A binder that lies across this site has to pair greasy side chains with exposed hydrophobic groups while also accommodating the polar side chains and bare backbone of several loops. The target was the probable chemoreceptor glutamine deamidase CheD from Bacteriovorax.

Target sequence: MNENILCLNIGELIVTGDDVVISTTLGSCVSVCLYSSSKKTVGIIHYALPCFLENSEEGDDLRYGDRAIPILIEEMVKATKEPVTGLKAKIVGGANCFIRDSKGGLDDIGERNIEMAKKILKQFRIEIVGEHTGGDVGRKVLYYGLEGRLQVASLTKLE

Starting minibinder: MSEEELLRIGRETLGKVSPEKAERFVELMERVFGAEDDPELVDEARELFELAVEAAENEGDRDKALLFANDIEHKYLQVAFAKGPNPSSKN

Computed backbone of the complex, before any changes:
Amino acid sequence: MNENILCLNIGELIVTGDDVVISTTLGSCVSVCLYSSSKKTVGIIHYALPCFLENSEEGDDLRYGDRAIPILIEEMVKATKEPVTGLKAKIVGGANCFIRDSKGGLDDIGERNIEMAKKILKQFRIEIVGEHTGGDVGRKVLYYGLEGRLQVASLTKLE
Amino acid sequence: MSEEELLRIGRETLGKVSPEKAERFVELMERVFGAEDDPELVDEARELFELAVEAAENEGDRDKALLFANDIEHKYLQVAFAKGPNPSSKN
Repeated sequence: MNENILCLNIGELIVTGDDVVISTTLGSCVSVCLYSSSKKTVGIIHYALPCFLENSEEGDDLRYGDRAIPILIEEMVKATKEPVTGLKAKIVGGANCFIRDSKGGLDDIGERNIEMAKKILKQFRIEIVGEHTGGDVGRKVLYYGLEGRLQVASLTKLE
Repeated sequence: MSEEELLRIGRETLGKVSPEKAERFVELMERVFGAEDDPELVDEARELFELAVEAAENEGDRDKALLFANDIEHKYLQVAFAKGPNPSSKN
């Protein structure tokens, strides 16, 4: 098996028909993973916050779910030449890594990120076929090109 | 967000609460971000993230606070998984 691993960081998007593995780590951030089986094409985004309008200063669109997810969908449609309804989605991440007993206003951003993903995917009528979301520990993710297969490891506990 | 900006936000915000925590934050930023995902730094990376959360709770600009904390969280997890398991489990 070839070792073509692409690292995906916060605010980055990858769409590819190549036989590669896309790796990322997720705490409260979420990745939306799109797949077209007919074109063997995958797309993935790693966003940090749900809503751009609250943070619209510098056009860093891909850090915000409400901007990043439509952009990912558009890039998938452009790459595959297929309608959005031919795409399947998986959602991963959205842990509550910031939870303290403080009411300091950091909110459950992980949950809000998950809700934004589901909202937008539903609006585009894209079927969600898998979820590995929530909880209180971070995740390492491998997303396989060509197959649209997702492997997830959770940070089992603090050592 | 750039490492330079992460340093500024953490130093300024923690400095208002505890100059000692601000100094520790700067030290940890240099060690953790100055190394390639070194698994021997996982405890330091966790401490850095905990300081980042504290700084974020004291940052008046909520969106800036969340972006700041998320960037440091991402780095912490990169370090934590450099030591920990790869996704080869049946999940």

All structures and binding outcomes described here came from computation, and none was measured.

The starting design, a 91-residue helical protein, met the target mainly through its fourth helix. Binder Leu66 and Leu67 lay against target Leu49, while binder Asn70, Glu73 and His74 made hydrogen bonds around target Thr25 and Ser28. Farther along, binder Leu77 and Phe81 covered the region of target Gly138. Each round altered the current lead, meaning the best design up to that point, and was judged against it.

Round 1 introduced p.Asp61Phe, which was predicted to strengthen binding. Asp61, in the binder loop before helix 4, had no consistent partner, whereas the phenyl ring rested on target Leu106. Covering that leucine with a nonpolar group probably accounted for the gain, although other contacts also appeared, including a salt bridge from binder Lys64 to target Glu57. This variant became the current lead.

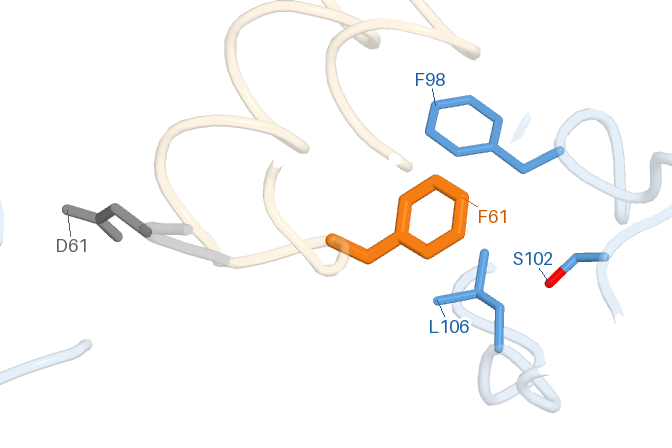
The p.Asp61Phe site near target Phe98, Ser102 and Leu106, with the earlier binder overlaid on the new pose, the old side chain in gray, the new one in orange and target residues in blue. Each close-up shows one of several predicted models, with close polar atoms joined by dashes; the discussion ignores those that don't recur across predictions.

In round 2, p.Glu73Trp was strongly disfavored by the calculation. The glutamate, midway along helix 4, had sat against target Gly27. The indole touched target Ser28, Cys97 and Phe98 as well, but binder Asn70 lost its packing against target Ala48 and the Lys64 salt bridge disappeared. The ring may have been too bulky to sit beside this loop without disturbing its neighbors.

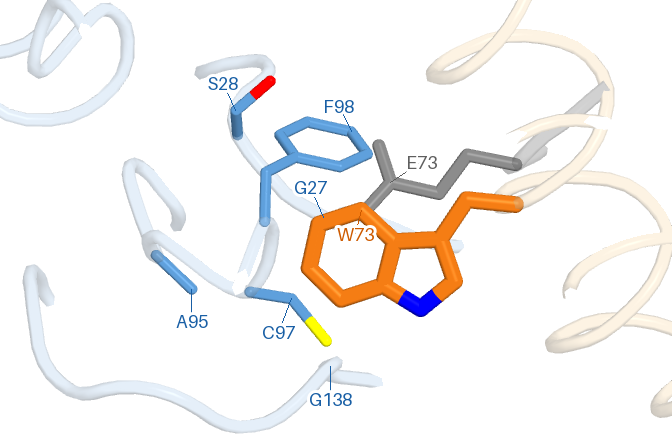
The p.Glu73Trp substitution beside target Gly27, Ser28, Cys97 and Phe98.

With p.Lys64Arg, round 3 left predicted binding essentially unchanged. Both side chains, near the start of helix 4, formed a salt bridge with target Glu57, so one cation apparently served as well as the other. The current lead kept its lysine.

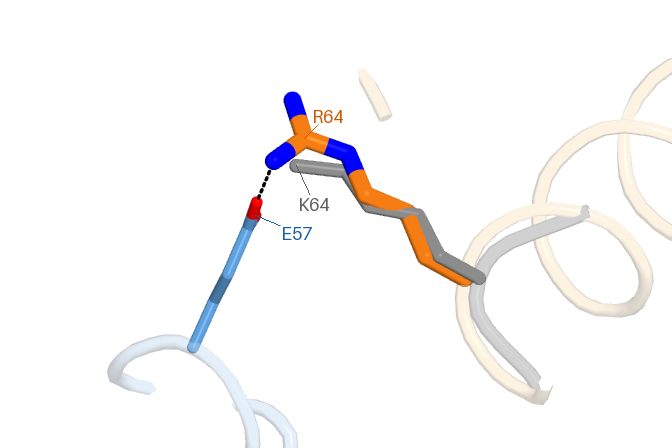
The p.Lys64Arg substitution with target Glu57.

The round 4 variant, p.Leu67Ile, was predicted to bind more weakly. Leucine on helix 4 had reached both target Leu49 and Arg63, but isoleucine reached only Arg63. Nearby, binder Asp63 lost touch with target Leu49 and Leu53, and binder Leu66 with target Phe98. Moving the branch closer to the backbone seemed to spoil the fit, even though the two side chains are isomers.

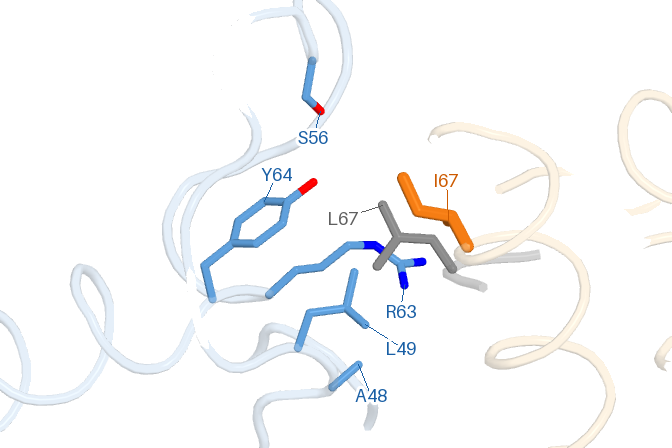
The p.Leu67Ile substitution among target Ala48, Leu49, Arg63 and Tyr64.

Round 5 tested p.Leu77Ile, and this too was predicted to weaken binding. Later in helix 4, Leu77 had spanned target Thr25, Leu26 and Gly138, of which isoleucine retained only Gly138. The hydrogen bond from binder Asn70 to target Ser28 was also lost. The β-branched residue probably covered too little of this surface, and leucine stayed.

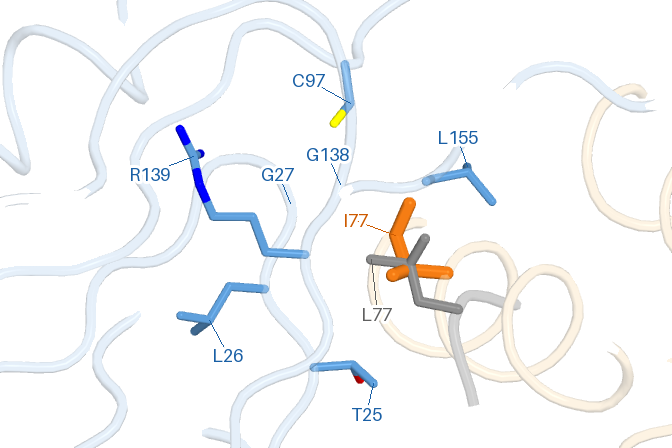
The p.Leu77Ile substitution near target Thr25, Leu26 and Gly138.

In round 6, the calculation disfavored p.Phe61Ile. The phenylalanine in the binder loop had lain on target Leu106, while isoleucine found no lasting contact. Binder Glu57 now touched Leu106, evidently without making up the loss. Hydrophobicity alone therefore seemed insufficient at position 61, where the side chain also needed reach.

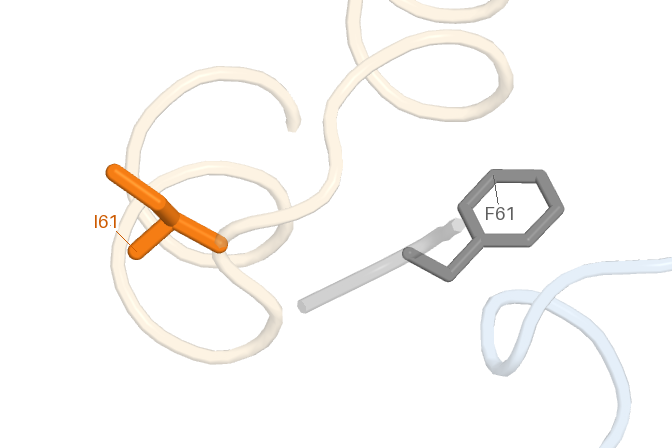
The p.Phe61Ile site, with the earlier binder overlaid on the new pose and no target residue near enough to be drawn.

Round 7 combined p.Leu66Met/p.Gln78Glu, and the pair was predicted to bind more weakly. Early in helix 4, methionine kept the leucine's contacts with target Leu49 and Ile109 but not with Phe98. Later in the helix, glutamate hydrogen-bonded to target Thr25, whereas glutamine had bonded to target Asn9. Binder His74 also lost its bond to Asn9. Either substitution could have been responsible, and neither was retained.

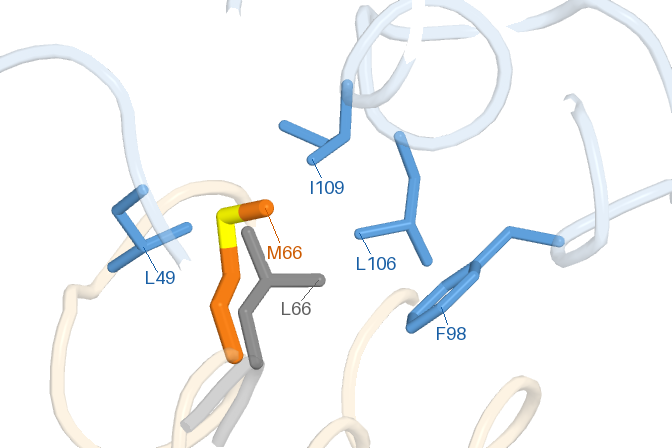
The p.Leu66Met substitution among target Leu49, Phe98, Leu106 and Ile109.

For p.Leu77Phe, in round 8, the calculation showed no clear preference. The ring gave up the leucine's contacts with target Thr25 and Leu26, kept Gly138, and added Gly27, Cys97 and Leu155. As with isoleucine, the bond from binder Asn70 to target Ser28 disappeared, but here the new packing may have offset the losses. The current lead was unchanged.

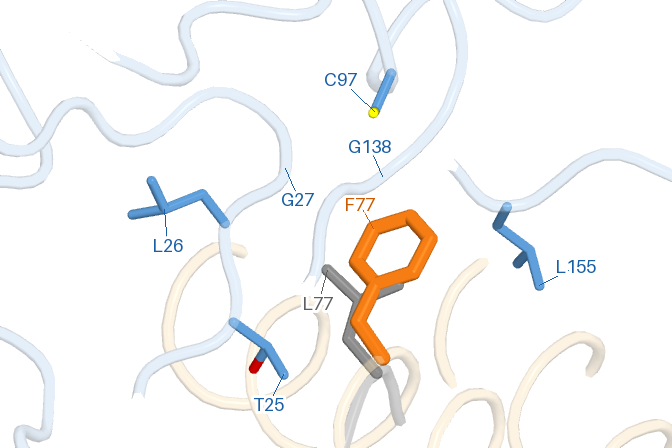
The p.Leu77Phe substitution with target Thr25, Leu26, Gly27, Cys97, Gly138 and Leu155.

Round 9 made the substitution p.Asn70Gln, which was predicted to bind more tightly. In the middle of helix 4, asparagine had hydrogen-bonded to target Ser28 and lain against Cys29 and Ala48. Glutamine preserved these contacts, reached target Phe98 and formed a hydrogen bond with the Ala48 backbone. One extra methylene plausibly let the same amide group sit better among the loops. Gln70 joined Phe61 in the current lead.

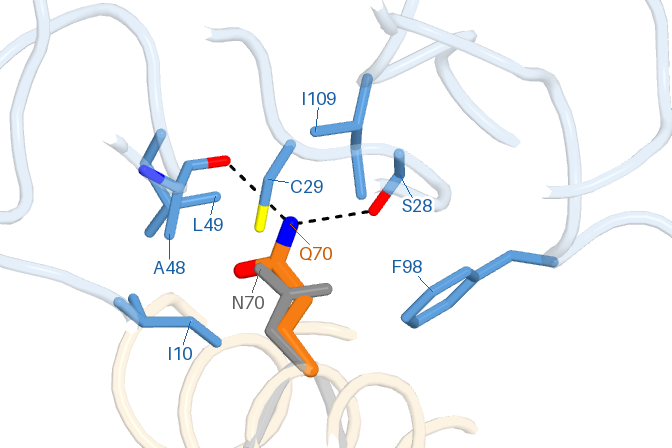
The p.Asn70Gln substitution near target Ser28, Cys29, Ala48 and Phe98.

In round 10, p.Glu73Lys was predicted to weaken binding greatly. Glutamate had lain against target Gly27 and hydrogen-bonded to both the side chain and the backbone of Ser28, while lysine kept only the side-chain bond. A long cation may be ill suited to this loop, since an ammonium group cannot accept hydrogen bonds and is costly to shield from water.

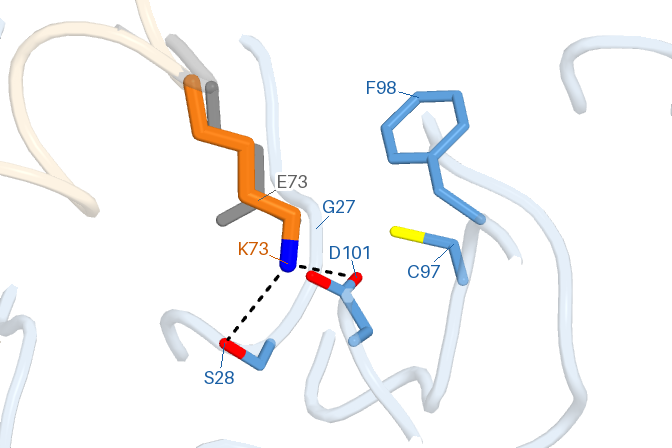
The p.Glu73Lys substitution beside target Gly27, Ser28, Cys97 and Phe98.

Round 11 paired p.Asp71Glu/p.Gln78Asn, both on helix 4, and was favored by the calculation. Asp71 had formed a salt bridge with target Arg63, whereas the longer glutamate rested against target Ile10. Gln78 had by then only grazed target Asn9 and Thr25, and the shorter asparagine made a hydrogen bond to Thr25. The benefit could not be assigned to either change, particularly as Glu78 had also bonded to Thr25 in a disfavored pair. Both substitutions were carried forward.

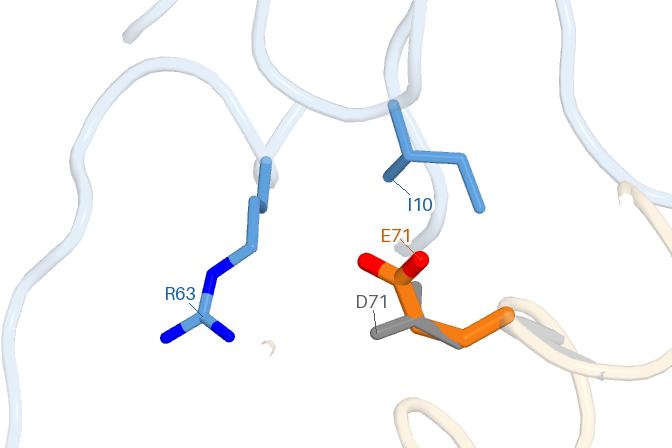
The p.Asp71Glu substitution with target Ile10 and Arg63.

The p.Glu73Gln variant of round 12 was predicted to bind about as well as the current lead. Glutamine still touched target Cys97 but lacked the glutamate's contact with Gly27 and its hydrogen bonds to Ser28. Neither those bonds nor the negative charge thus appeared essential. The failures of tryptophan and lysine more likely reflected bulk or, for lysine, positive charge. Glu73 remained in place.

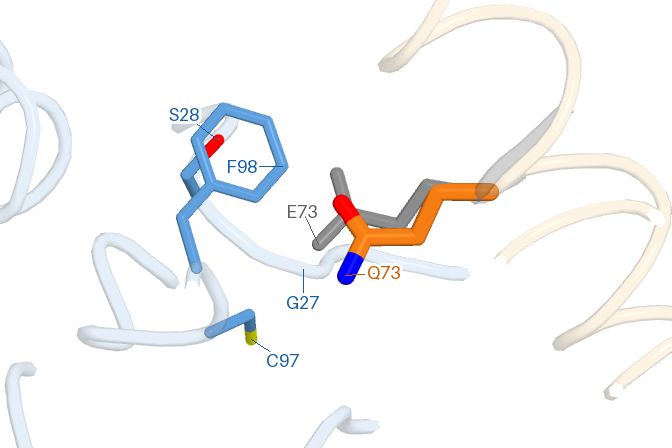
The p.Glu73Gln substitution near target Gly27, Ser28, Cys97 and Phe98.

In round 13, p.Lys64Thr made no appreciable difference to predicted binding. At this stage the lysine only brushed target Glu58, and threonine had no regular partner. Together with the arginine result, this suggested that binder position 64 was peripheral. The substitution was not adopted.

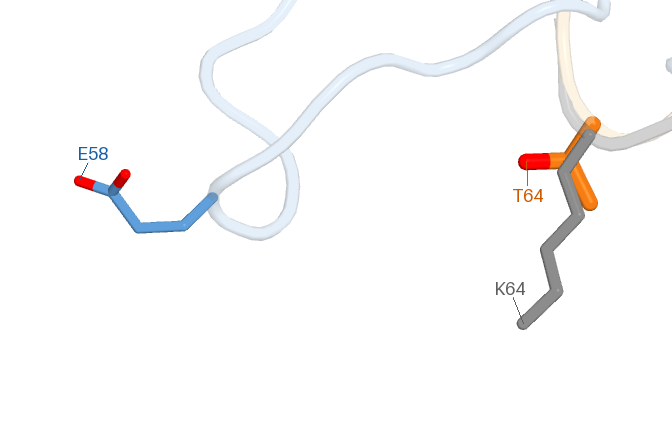
The p.Lys64Thr substitution with target Glu58.

Round 14 brought p.Leu66Asp, which the calculation heavily disfavored. Leucine had nestled among target Leu49, Phe98 and Ile109. Aspartate still adjoined Leu49 and Ile109 but lost Phe98, the binder shifted on the target, and binder Phe61 came away from target Leu106. The likely cause was the cost of placing a carboxylate among hydrophobic groups that could not replace its water.

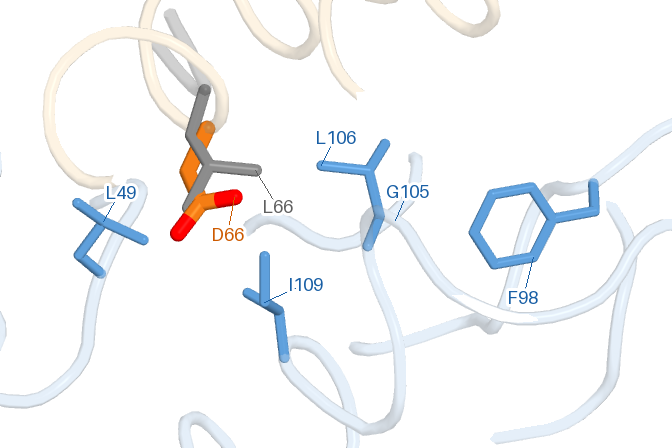
The p.Leu66Asp substitution among target Leu49, Phe98, Leu106 and Ile109.

In round 15, p.Gln70His/p.Glu73Tyr was predicted to bind much more weakly. Histidine reproduced the glutamine's contacts with target Ser28, Cys29, Ala48 and Phe98. Tyrosine stayed against target Gly27 and Cys97 but made no hydrogen bonds to Ser28. Since Gln73 had lost those bonds without penalty, the contacts alone did not explain the result. Crowding by tyrosine would agree with the tryptophan outcome, but histidine could also have contributed.

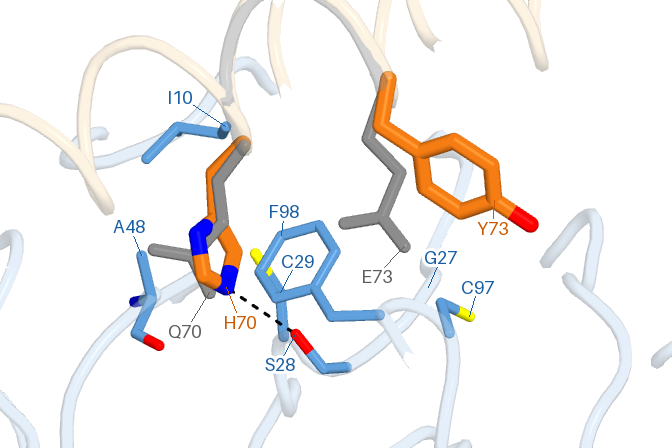
The p.Gln70His/p.Glu73Tyr substitutions near target Gly27, Ser28, Cys29, Ala48, Cys97 and Phe98.

The best design overall was therefore the one from round 11, carrying p.Asp61Phe/p.Asn70Gln/p.Asp71Glu/p.Gln78Asn. Its interface was modelled with confidence, and it was predicted to bind far more tightly than the starting design.

Final minibinder: MSEEELLRIGRETLGKVSPEKAERFVELMERVFGAEDDPELVDEARELFELAVEAAENEGFRDKALLFAQEIEHKYLNVAFAKGPNPSSKN

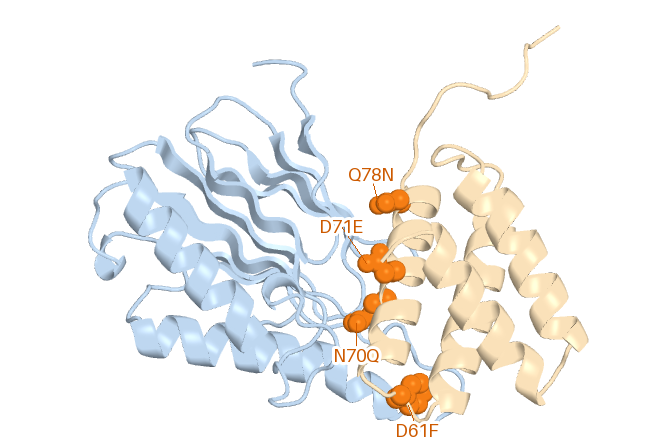
The final complex, with the target in pale blue, the binder in pale orange and the side chains that differ from the start as orange spheres.

The predictions favored a binder with well-fitted nonpolar side chains on either side of a polar center. At one end, these were Phe61, long enough to reach target Leu106, Leu66 among target Leu49, Phe98 and Ile109, and Leu67 against target Leu49 and Arg63. At the other, position 77 accepted leucine or phenylalanine over target Gly138. In the center, glutamine was preferred to asparagine at position 70, and glutamate or glutamine suited position 73. Glu71 and Asn78 were favored as a pair, while position 64 tolerated every residue tried. Binder His74, bonded to target Asn9 and Thr25, and binder Phe81, spread over target Lys140 and its neighbors, also contributed contacts but were never varied. The calculations argued against isoleucine at 61, 67 or 77, a carboxylate at 66, and lysine or a bulky aromatic ring at 73.